# Reading a minibinder interface on Temnothorax chymotrypsin-1-like

A tryptophan on a β-strand, with a leucine and a loop phenylalanine nearby, is the landmark of this site on the chymotrypsin-1-like protein from Temnothorax. Facing it is a 66-residue minibinder with three helices.

Target sequence: MRALACLVFIALAHAIRGNPDLYKGPLGSRDAPIGKFPYQVILRYEDISGPGVDKCGGSILNNRNILTSAYCINLDELDKLKAHVGTNFFTVPGDIYDVADVTIHEKYNETTEDYDIALIHLKTPIEYNKLVQPINLMTTDKDLFGNPCTLTGWGSRGAFNGVVIDSLQEVELIVWDNQEDLATTQFCALTGEKELALQYLFGSPLVANGNQIGILSSNGDPDELSAPTYESRLKIFTRVSDLKWISTNLKN

Starting binder sequence: LPALNNDEFDDLIDLMRRMKQHGLDLDEILADPDFRDERGHLSPEDIARFQELGARPASQIRARRQ

Predicted starting complex, target first:
């Protein structure tokens, strides 16, 4: 019995180490290597005075435009909004850019969360380097269902207002594009995290095959209906496939 | 209809991963109640389980903002 159990553990260990091509499947959130996600943005409001979020994720589309969630935009506090790039740590500011204005999708509906997408237009162009690079957008939604993808961002464990983990996180998700009760611009992805799943900042980018496919719209609130077994396993995203709206509203 | 619990999510994720690894089309499987994996990588029980789980609501929660 003990000898057989040891042989099983040894064989499993060798299989894992000896096969680097083995797909490991979805994993829980983990620290991202420095520079692996150079398109990642922190959006922060300094000294926010009203209700609403004070921090969000985003992505660099080009040197003047950042993609994020419409929910992240507080029009009354835009003068306090800063974009931080080129950092893997929430406590390290990186390069900071001032916001000139924003464009919220004209069909954004706060109640249904439909069209939860916005563009941040910067006052000065982003200077690219190995830690600061744009991301391309996915041009089609075809064949996304069931595909692996990567969510990156800062996040917290537990309730909504938890302290964010300092290190940039990454998590592998699986696209679930068959959810009838979602808004028309939304899709889901499933997490392998079983317990207190990480709550990522809204506006965080979802990427497949080097192209952004979604913008984080909801973490699946674990407390909303007193049904904690399913909210932590599902995240809701805005599709980025409305490329005409995005291209039309880019600013130089 | 009841939402998926953690064990049901584990089953769903495992079935989706196995189906994609073998080149199966998840939309086709959900659309065809008589679907069979002709190559035999997934059993009829696996297919039926995926169809059952895929028909149930994945989320009951929409409020994420205060």
């Amino acid at each position: 019995m003990r000898a057989l159990a040891c042989l099983v553990f040894i064989a499993l260990a060798h299989a894992i180490r000896g096969n680097p091509d083995l797909y490991k499947g979805p994993l829980g959130s983990r620290d991202a290597p420095i520079g692996k996600f150079p398109y990642q943005v922190i959006l922060r409001y300094e000294d926010i005075s009203g209700p609403g979020v004070d921090k969000c994720g985003g992505s660099i589309l080009n040197n003047r435009n950042i993609l994020t969630s419409a929910y992240c935009i507080n029009l009354d506090e835009l003068d306090k909004l800063k974009a931080h790039v080129g950092t893997n740590f929430f406590t390290v500011p990186g390069d900071i850019y001032d916001v000139a204005d924003v464009t919220i999708h004209e069909k954004y509906n706060e109640t249904t969360e439909d069209y939860d997408i916005a563009l941040i237009h910067l006052k000065t162009p982003i200077e690219y380097n190995k830690l600061v690079q744009p991301i391309n957008l996915m041009t089609t939604d075809k064949d996304l269902f069931g595909n692996p993808c990567t969510l990156t961002g800062w996040g917290s464990r537990g309730a909504f207002n938890g302290v964010v983990i300092d290190s940039l996180q990454e998590v592998e998700l699986i696209v679930w594009d068959n959810q009838e009760d979602l808004a028309t611009t939304q899709f889901c992805a499933l997490t392998g995290e079983k317990e207190l799943a990480l709550q990522y900042l809204f506006g965080s980018p979802l990427v497949a095959n080097g192209n952004q496919i979604g913008i984080l719209s909801s973490n699946g609130d674990p407390d909303e209906l007193s049904a904690p077994t399913y909210e932590s396993r599902l995240k809701i995203f805005t599709r980025v496939s409305d490329l005409k709206w995005i291209s039309t509203n880019l600013k130089n | 209809l009841p939402a998926l619990n953690n064990d049901e999510f584990d089953d769903l994720i495992d079935l989706m991963r196995r189906m994609k690894q073998h080149g199966l089309d998840l939309d086709e499987i959900l659309a065809d109640p008589d679907f069979r994996d002709e190559r035999g990588h997934l059993s009829p029980e696996d297919i039926a389980r995926f169809q059952e789980l895929g028909a149930r609501p994945a989320s009951q929660i929409r409020a994420r903002r205060q």

All structures and binding outcomes here are computational estimates, and none has been measured.

The landmark is target Trp176, and its neighbours are Leu190 and Phe145. Each design is made from, and compared with, the best sequence so far, called the parent sequence.

## Design 1: F9Y

F9Y, in helix 1, comes out behind in the prediction. Binder Phe9 rests against target Leu190, Tyr230 and Arg233, whereas tyrosine keeps only Arg233. Binder Met16 also loses target Leu190. The added hydroxyl may draw the ring away from that nonpolar surface, at some cost in this sequence.

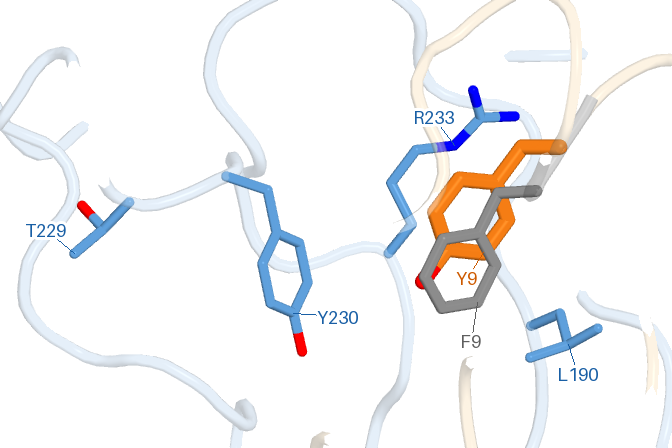
F9Y, with the old side chain in gray, the new one in orange, and target Leu190, Thr229, Tyr230 and Arg233 in blue. Each close-up shows one of several predicted models, with close polar atoms joined by dashes; a bond that most other predictions lack is treated as absent in the text.

## Design 2: L26M

In helix 2, L26M is predicted to impair binding. Methionine covers target Phe145 and Gly146 as leucine does. Elsewhere, binder Arg65 gains a hydrogen bond to the backbone of target Ser217, while binder Met16 loses target Leu190. These contacts give no clear explanation, although a more flexible side chain may cost more to hold still.

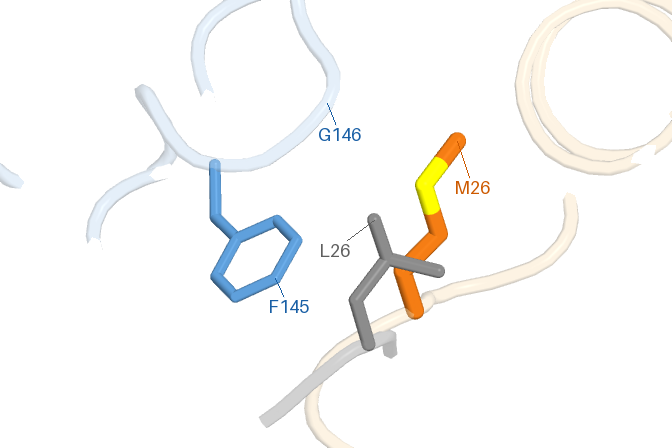
L26M beside target Phe145 and Gly146.

## Design 3: L12V

The predicted effect of L12V is strongly negative. From helix 1, binder Leu12 reaches target Trp176 and Leu190. The variant cannot be placed reliably, so its contacts are unknown. Valine is shorter and branches close to the backbone, which could both leave a gap and weaken the helix.

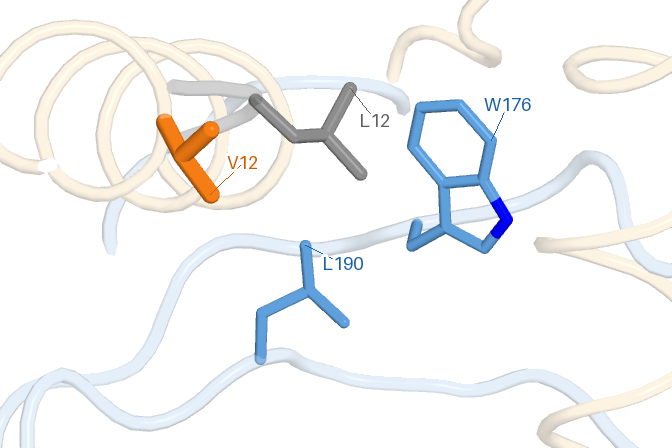
L12V laid onto the parent sequence's pose, with target Trp176 and Leu190.

## Design 4: D27I

The D27I design is expected to be a weaker binder. Binder Asp27, in helix 2, lies against target Phe145, and the variant has no dependable pose to compare. A hydrophobic residue might seem a natural partner for that ring, but aspartate may better suit a position partly exposed to water.

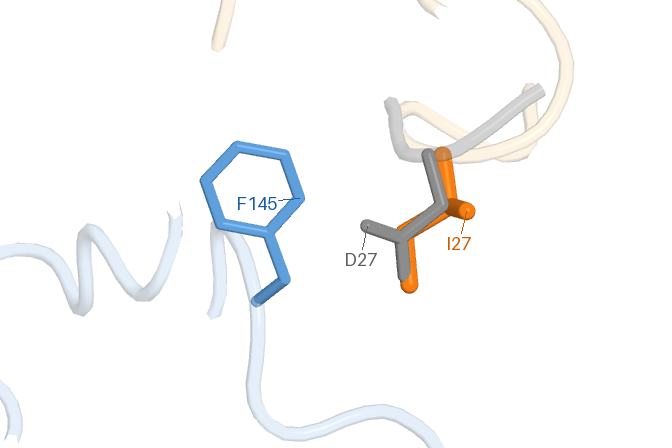
D27I next to target Phe145.

## Design 5: L12P + Q66M

L12P + Q66M comes out far behind in the prediction. Binder Leu12 normally meets target Trp176 and Leu190, while the binder's terminal Gln66 has no lasting partner. The variant's placement is uncertain. Proline lacks the backbone NH that a helix uses and is the likelier culprit, though neither substitution is tested alone.

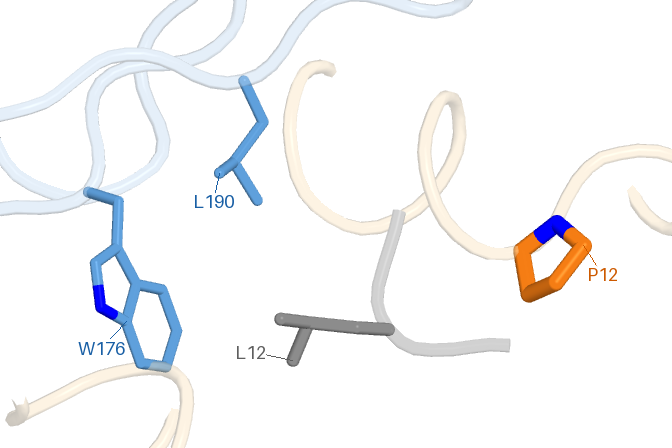
L12P superimposed on the parent sequence's pose, near target Trp176 and Leu190.

## Design 6: L12Y

L12Y is predicted to be severely damaging. No trustworthy pose shows what replaces leucine's contacts with target Trp176 and Leu190. Since smaller and larger side chains both fare poorly, the space probably calls for leucine's particular shape.

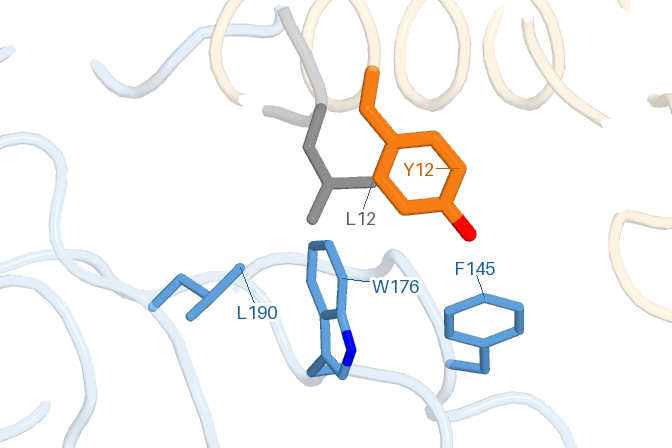
L12Y among target Phe145, Trp176 and Leu190.

## Design 7: R17Y + R62K

R17Y + R62K is predicted to be tolerated, with no real gain, and is not carried forward. In helix 1, binder Arg17 only grazes target Pro26, whereas tyrosine hydrogen-bonds to target Tyr23 and lies against Tyr23, Gly25, Pro26 and Ile174. In helix 3, binder Lys62 preserves arginine's packing and salt bridge with target Asp181. Binder Met16 loses target Leu190, so gains and losses may cancel.

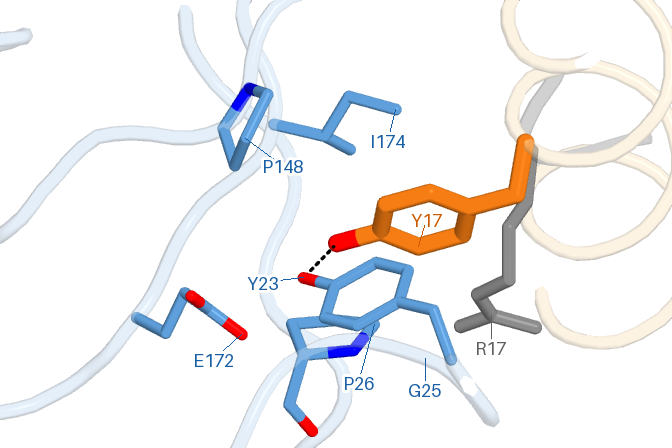
R17Y with target Tyr23, Gly25, Pro26 and Ile174.

## Design 8: K20A

With K20A, the predicted effect is negative. Binder Lys20, in helix 1, runs along target Gly146 and hydrogen-bonds to Asn147 and the Phe145 backbone. The variant's pose is unresolved, but alanine's methyl group cannot make those bonds, which plausibly explains the setback.

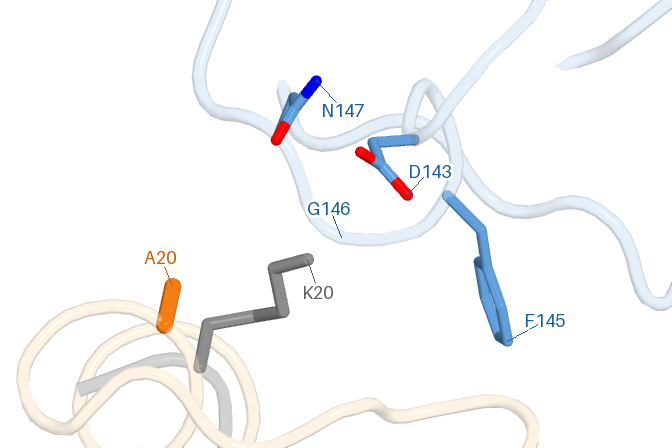
K20A near target Asp143, Phe145, Gly146 and Asn147.

## Design 9: L4K + L26F

L4K + L26F is predicted to impair binding greatly. In the parent sequence, loop residue Leu4 skims target Tyr230, and binder Leu26 fits against target Phe145 and Gly146. A rigid ring might crowd the latter site, but without a reliable pose or separate tests, the blame cannot be assigned.

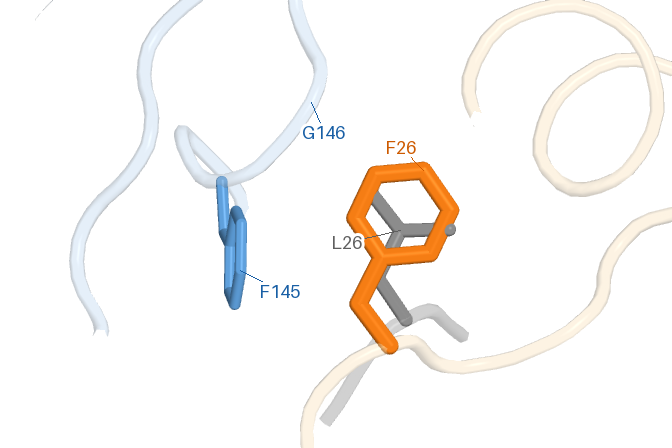
L26F facing target Phe145 and Gly146.

## Design 10: P57L

P57L comes out far ahead in the prediction and becomes the parent sequence. Binder Pro57, in helix 3, hardly reaches target Gln179, whereas leucine settles against target Trp176 and Leu190. The binder shifts: its Leu30 gains target Trp176, its Asn6 backbone hydrogen-bonds to target Arg233, and its Met16 leaves target Ile174. Burying more of the nonpolar patch is a likely reason for the gain, and removing proline may also help the helix.

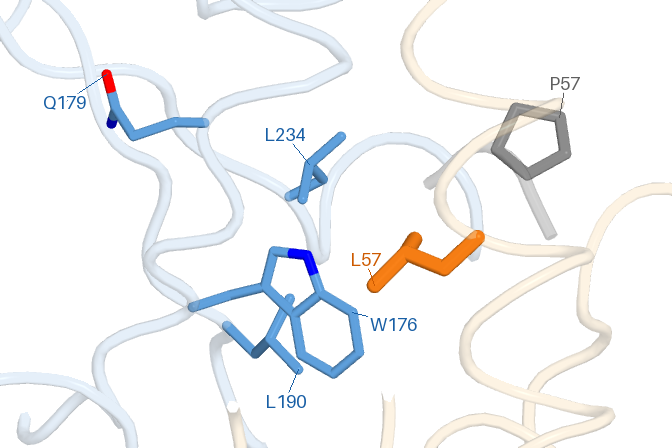
P57L with target Trp176, Gln179, Leu190 and Leu234.

## Design 11: L4Y

L4Y is expected to give a weaker binder than the new parent sequence. Binder Leu4 only brushes target Tyr230, and tyrosine merely brushes Pro228 as well. Binder Arg65 picks up target Ala183. The larger ring finds no firm seat, but the contacts do not explain the decline.

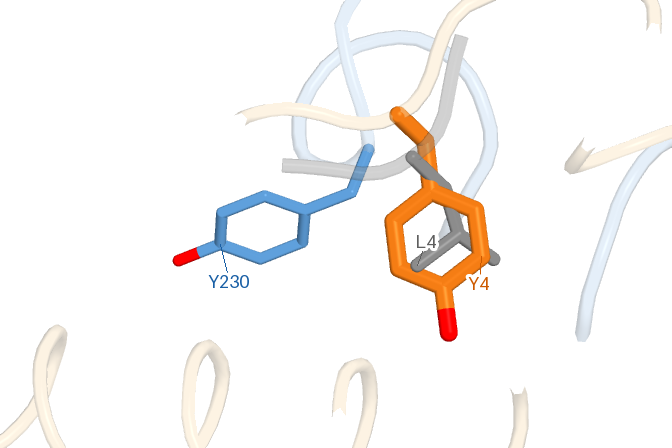
L4Y alongside target Tyr230.

## Design 12: R64F

R64F, in helix 3, leaves predicted binding about the same and is not kept. Binder Arg64, initially paired with target Glu113, now makes only glancing contact with target Gly220, Asp221, Pro222 and Glu231. Phenylalanine leans on Asp221, and binder Met16 regains target Ile174. An acidic loop probably offers a nonpolar ring little reward.

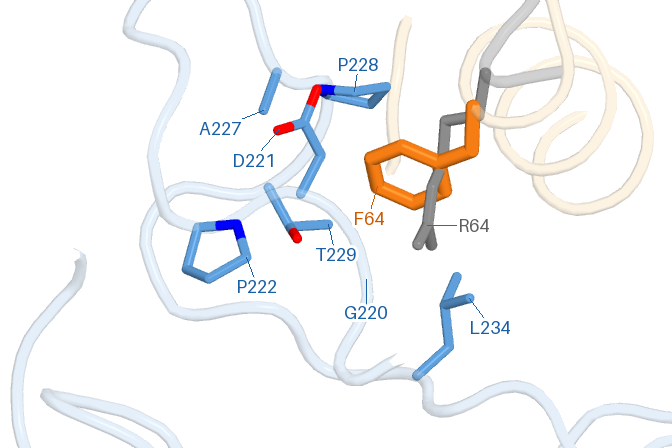
R64F near target Gly220, Asp221 and Pro222.

## Design 13: A58S

A58S is predicted to improve binding and joins P57L in the parent sequence. In helix 3, binder Ala58 scarcely meets target Asp181, while serine hydrogen-bonds to both Asn178 and Asp181. A small hydroxyl seems well matched to this polar rim. Binder Phe9 also gains target Leu190, and binder Ile13 and Met16 gain target Ile174. In exchange, binder Arg17 loses its packing against Ile174, and binder Asn6 loses its backbone bond to target Arg233.

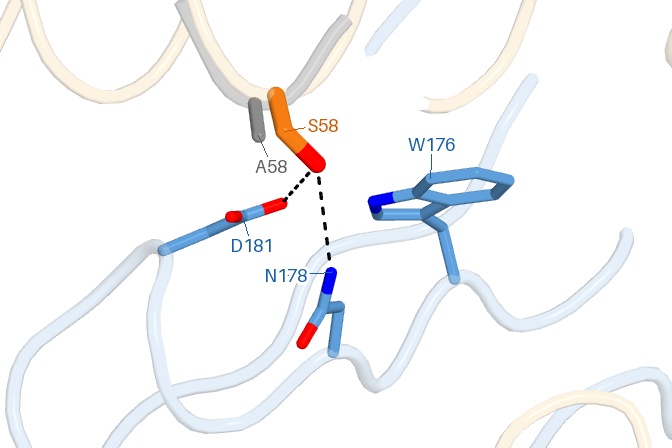
A58S beside target Trp176, Asn178 and Asp181.

## Design 14: F9Y

On this parent sequence, F9Y comes out level in the prediction and is not adopted. Tyrosine again keeps target Arg233 and gives up Leu190 and Tyr230, and binder Ala3 and Gln60 also leave Tyr230. This time binder Leu12 gains target Leu190, which may compensate. A substitution's effect can depend on the sequence around it.

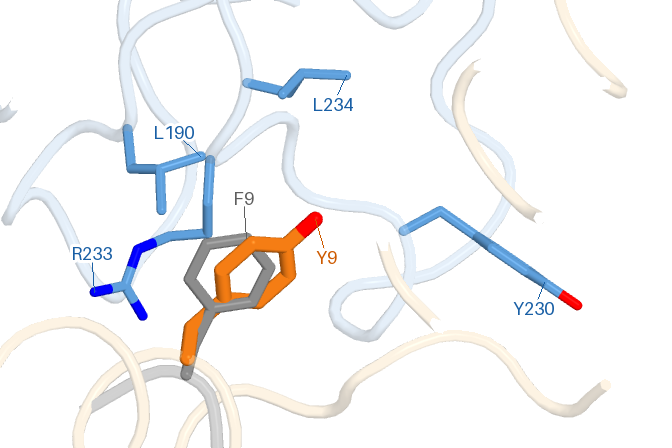
F9Y with target Leu190, Tyr230, Arg233 and Leu234.

## Design 15: G54M

G54M, in helix 3, is predicted to be highly damaging. Binder Gly54 sits just within reach of target Trp176, and methionine presses against both Trp176 and Phe145. Binder Leu12, Leu57 and Ile61 gain target Leu190, Leu234 and Trp176, respectively. However, binder Leu12 and Met16 lose Trp176, and binder Phe9 loses Leu190. The added bulk appears to push helix 1 off the tryptophan.

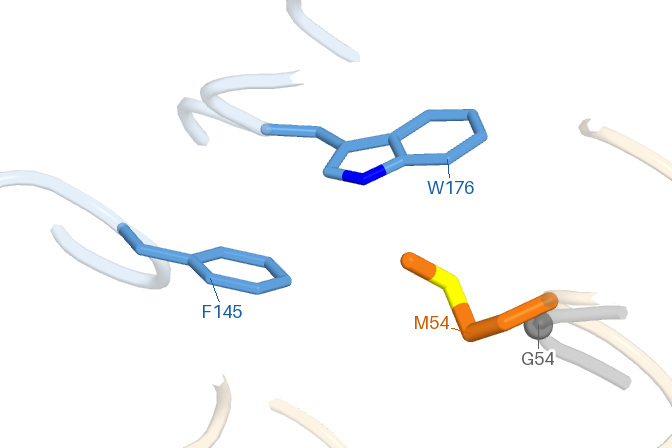
G54M next to target Phe145 and Trp176.

## Design 16: F9R + D27E

The F9R + D27E design is expected to be a much weaker binder. Where binder Phe9 engages target Leu190, Tyr230 and Arg233, arginine only grazes Thr191 and Ser232. Binder Glu27 retains aspartate's contact with target Phe145. The pose moves, parting binder Ala3 from Tyr230 and breaking the bonds of binder Asn6 and Asp10 to Arg233. Repulsion between the arginines is plausible, though D27E may contribute too.

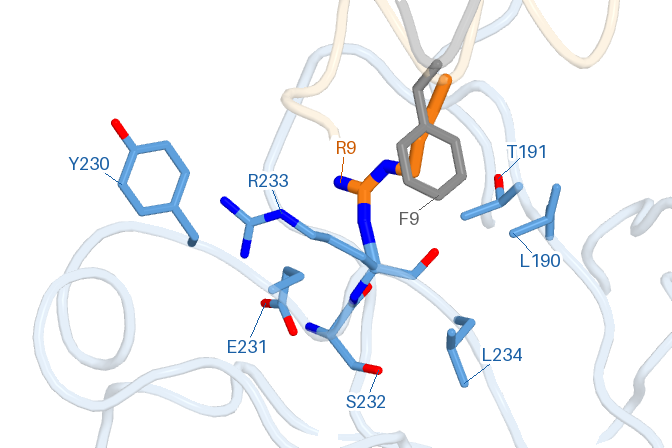
F9R near target Leu190, Thr191, Tyr230, Ser232 and Arg233.

## Design 17: F9Y + R17V

F9Y + R17V is predicted to be advantageous, and both substitutions are kept. Binder Tyr9 again retains only target Arg233, while binder Val17 trades arginine's faint contact with target Ile174 for packing against target Tyr23. Binder Leu12 gains target Leu190, and binder Ile13 gains target Pro26. Binder Asn6 swaps packing against target Lys194 for a hydrogen bond to its backbone. Binder Asp10 loses its salt bridge to that lysine, and binder Ala3 leaves target Tyr230.

Because F9Y alone is neutral on the same parent sequence, the gain points to R17V, by itself or in cooperation with Tyr9. Reaching target Tyr23 may not be the whole reason, since Design 7 also does so.

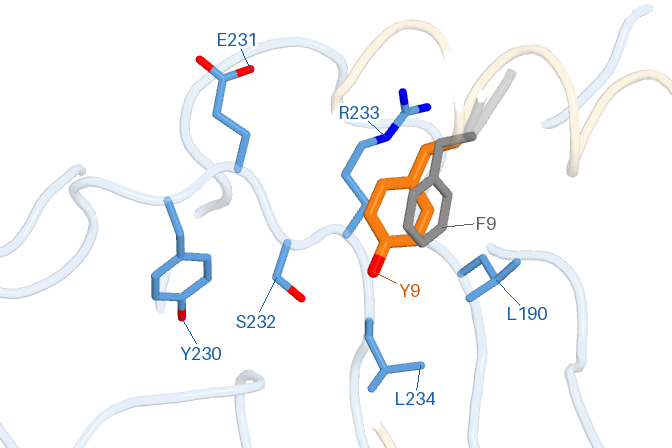
F9Y among target Leu190, Tyr230, Arg233 and neighbouring residues.

## What the predictions favor

Design 17 is the best overall. It carries F9Y + R17V + P57L + A58S and comes out far ahead of the starting binder in the prediction, with a confidently modelled interface.

Final sequence: LPALNNDEYDDLIDLMVRMKQHGLDLDEILADPDFRDERGHLSPEDIARFQELGARLSSQIRARRQ

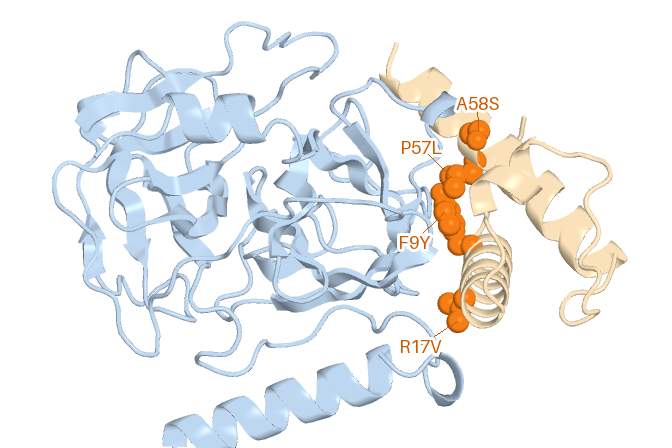
The final complex, with the target in pale blue, the binder in pale orange and the substituted side chains as orange spheres.

The predictions favor close nonpolar cover over target Trp176 and Leu190. Leucines at binder positions 12 and 57 reach both, and binder Met16, Leu30 and Phe50 also surround the tryptophan. Binder Leu26 and Asp27 suit the adjoining target Phe145. At the edges, the favored combination is an aromatic ring at binder position 9 against target Arg233 and a compact valine at position 17 against target Tyr23.

Around this core, the models favor polar groups with definite partners. Binder Lys20 bonds to target Asn147 and the Phe145 backbone, and binder Ser58 to target Asn178 and Asp181. A positive charge at binder position 62 also pairs with Asp181, while binder Asn6 and Asp10 hold target Arg233.

The predictions argue against resizing binder Leu12, trimming Lys20 to alanine or adding bulk at Gly54. Proline at position 12 and arginine at position 9 are suspect too, though each appears only alongside another substitution. New contacts look most useful when they complete the packing around target Trp176, or bond to its polar rim, without displacing what already fits.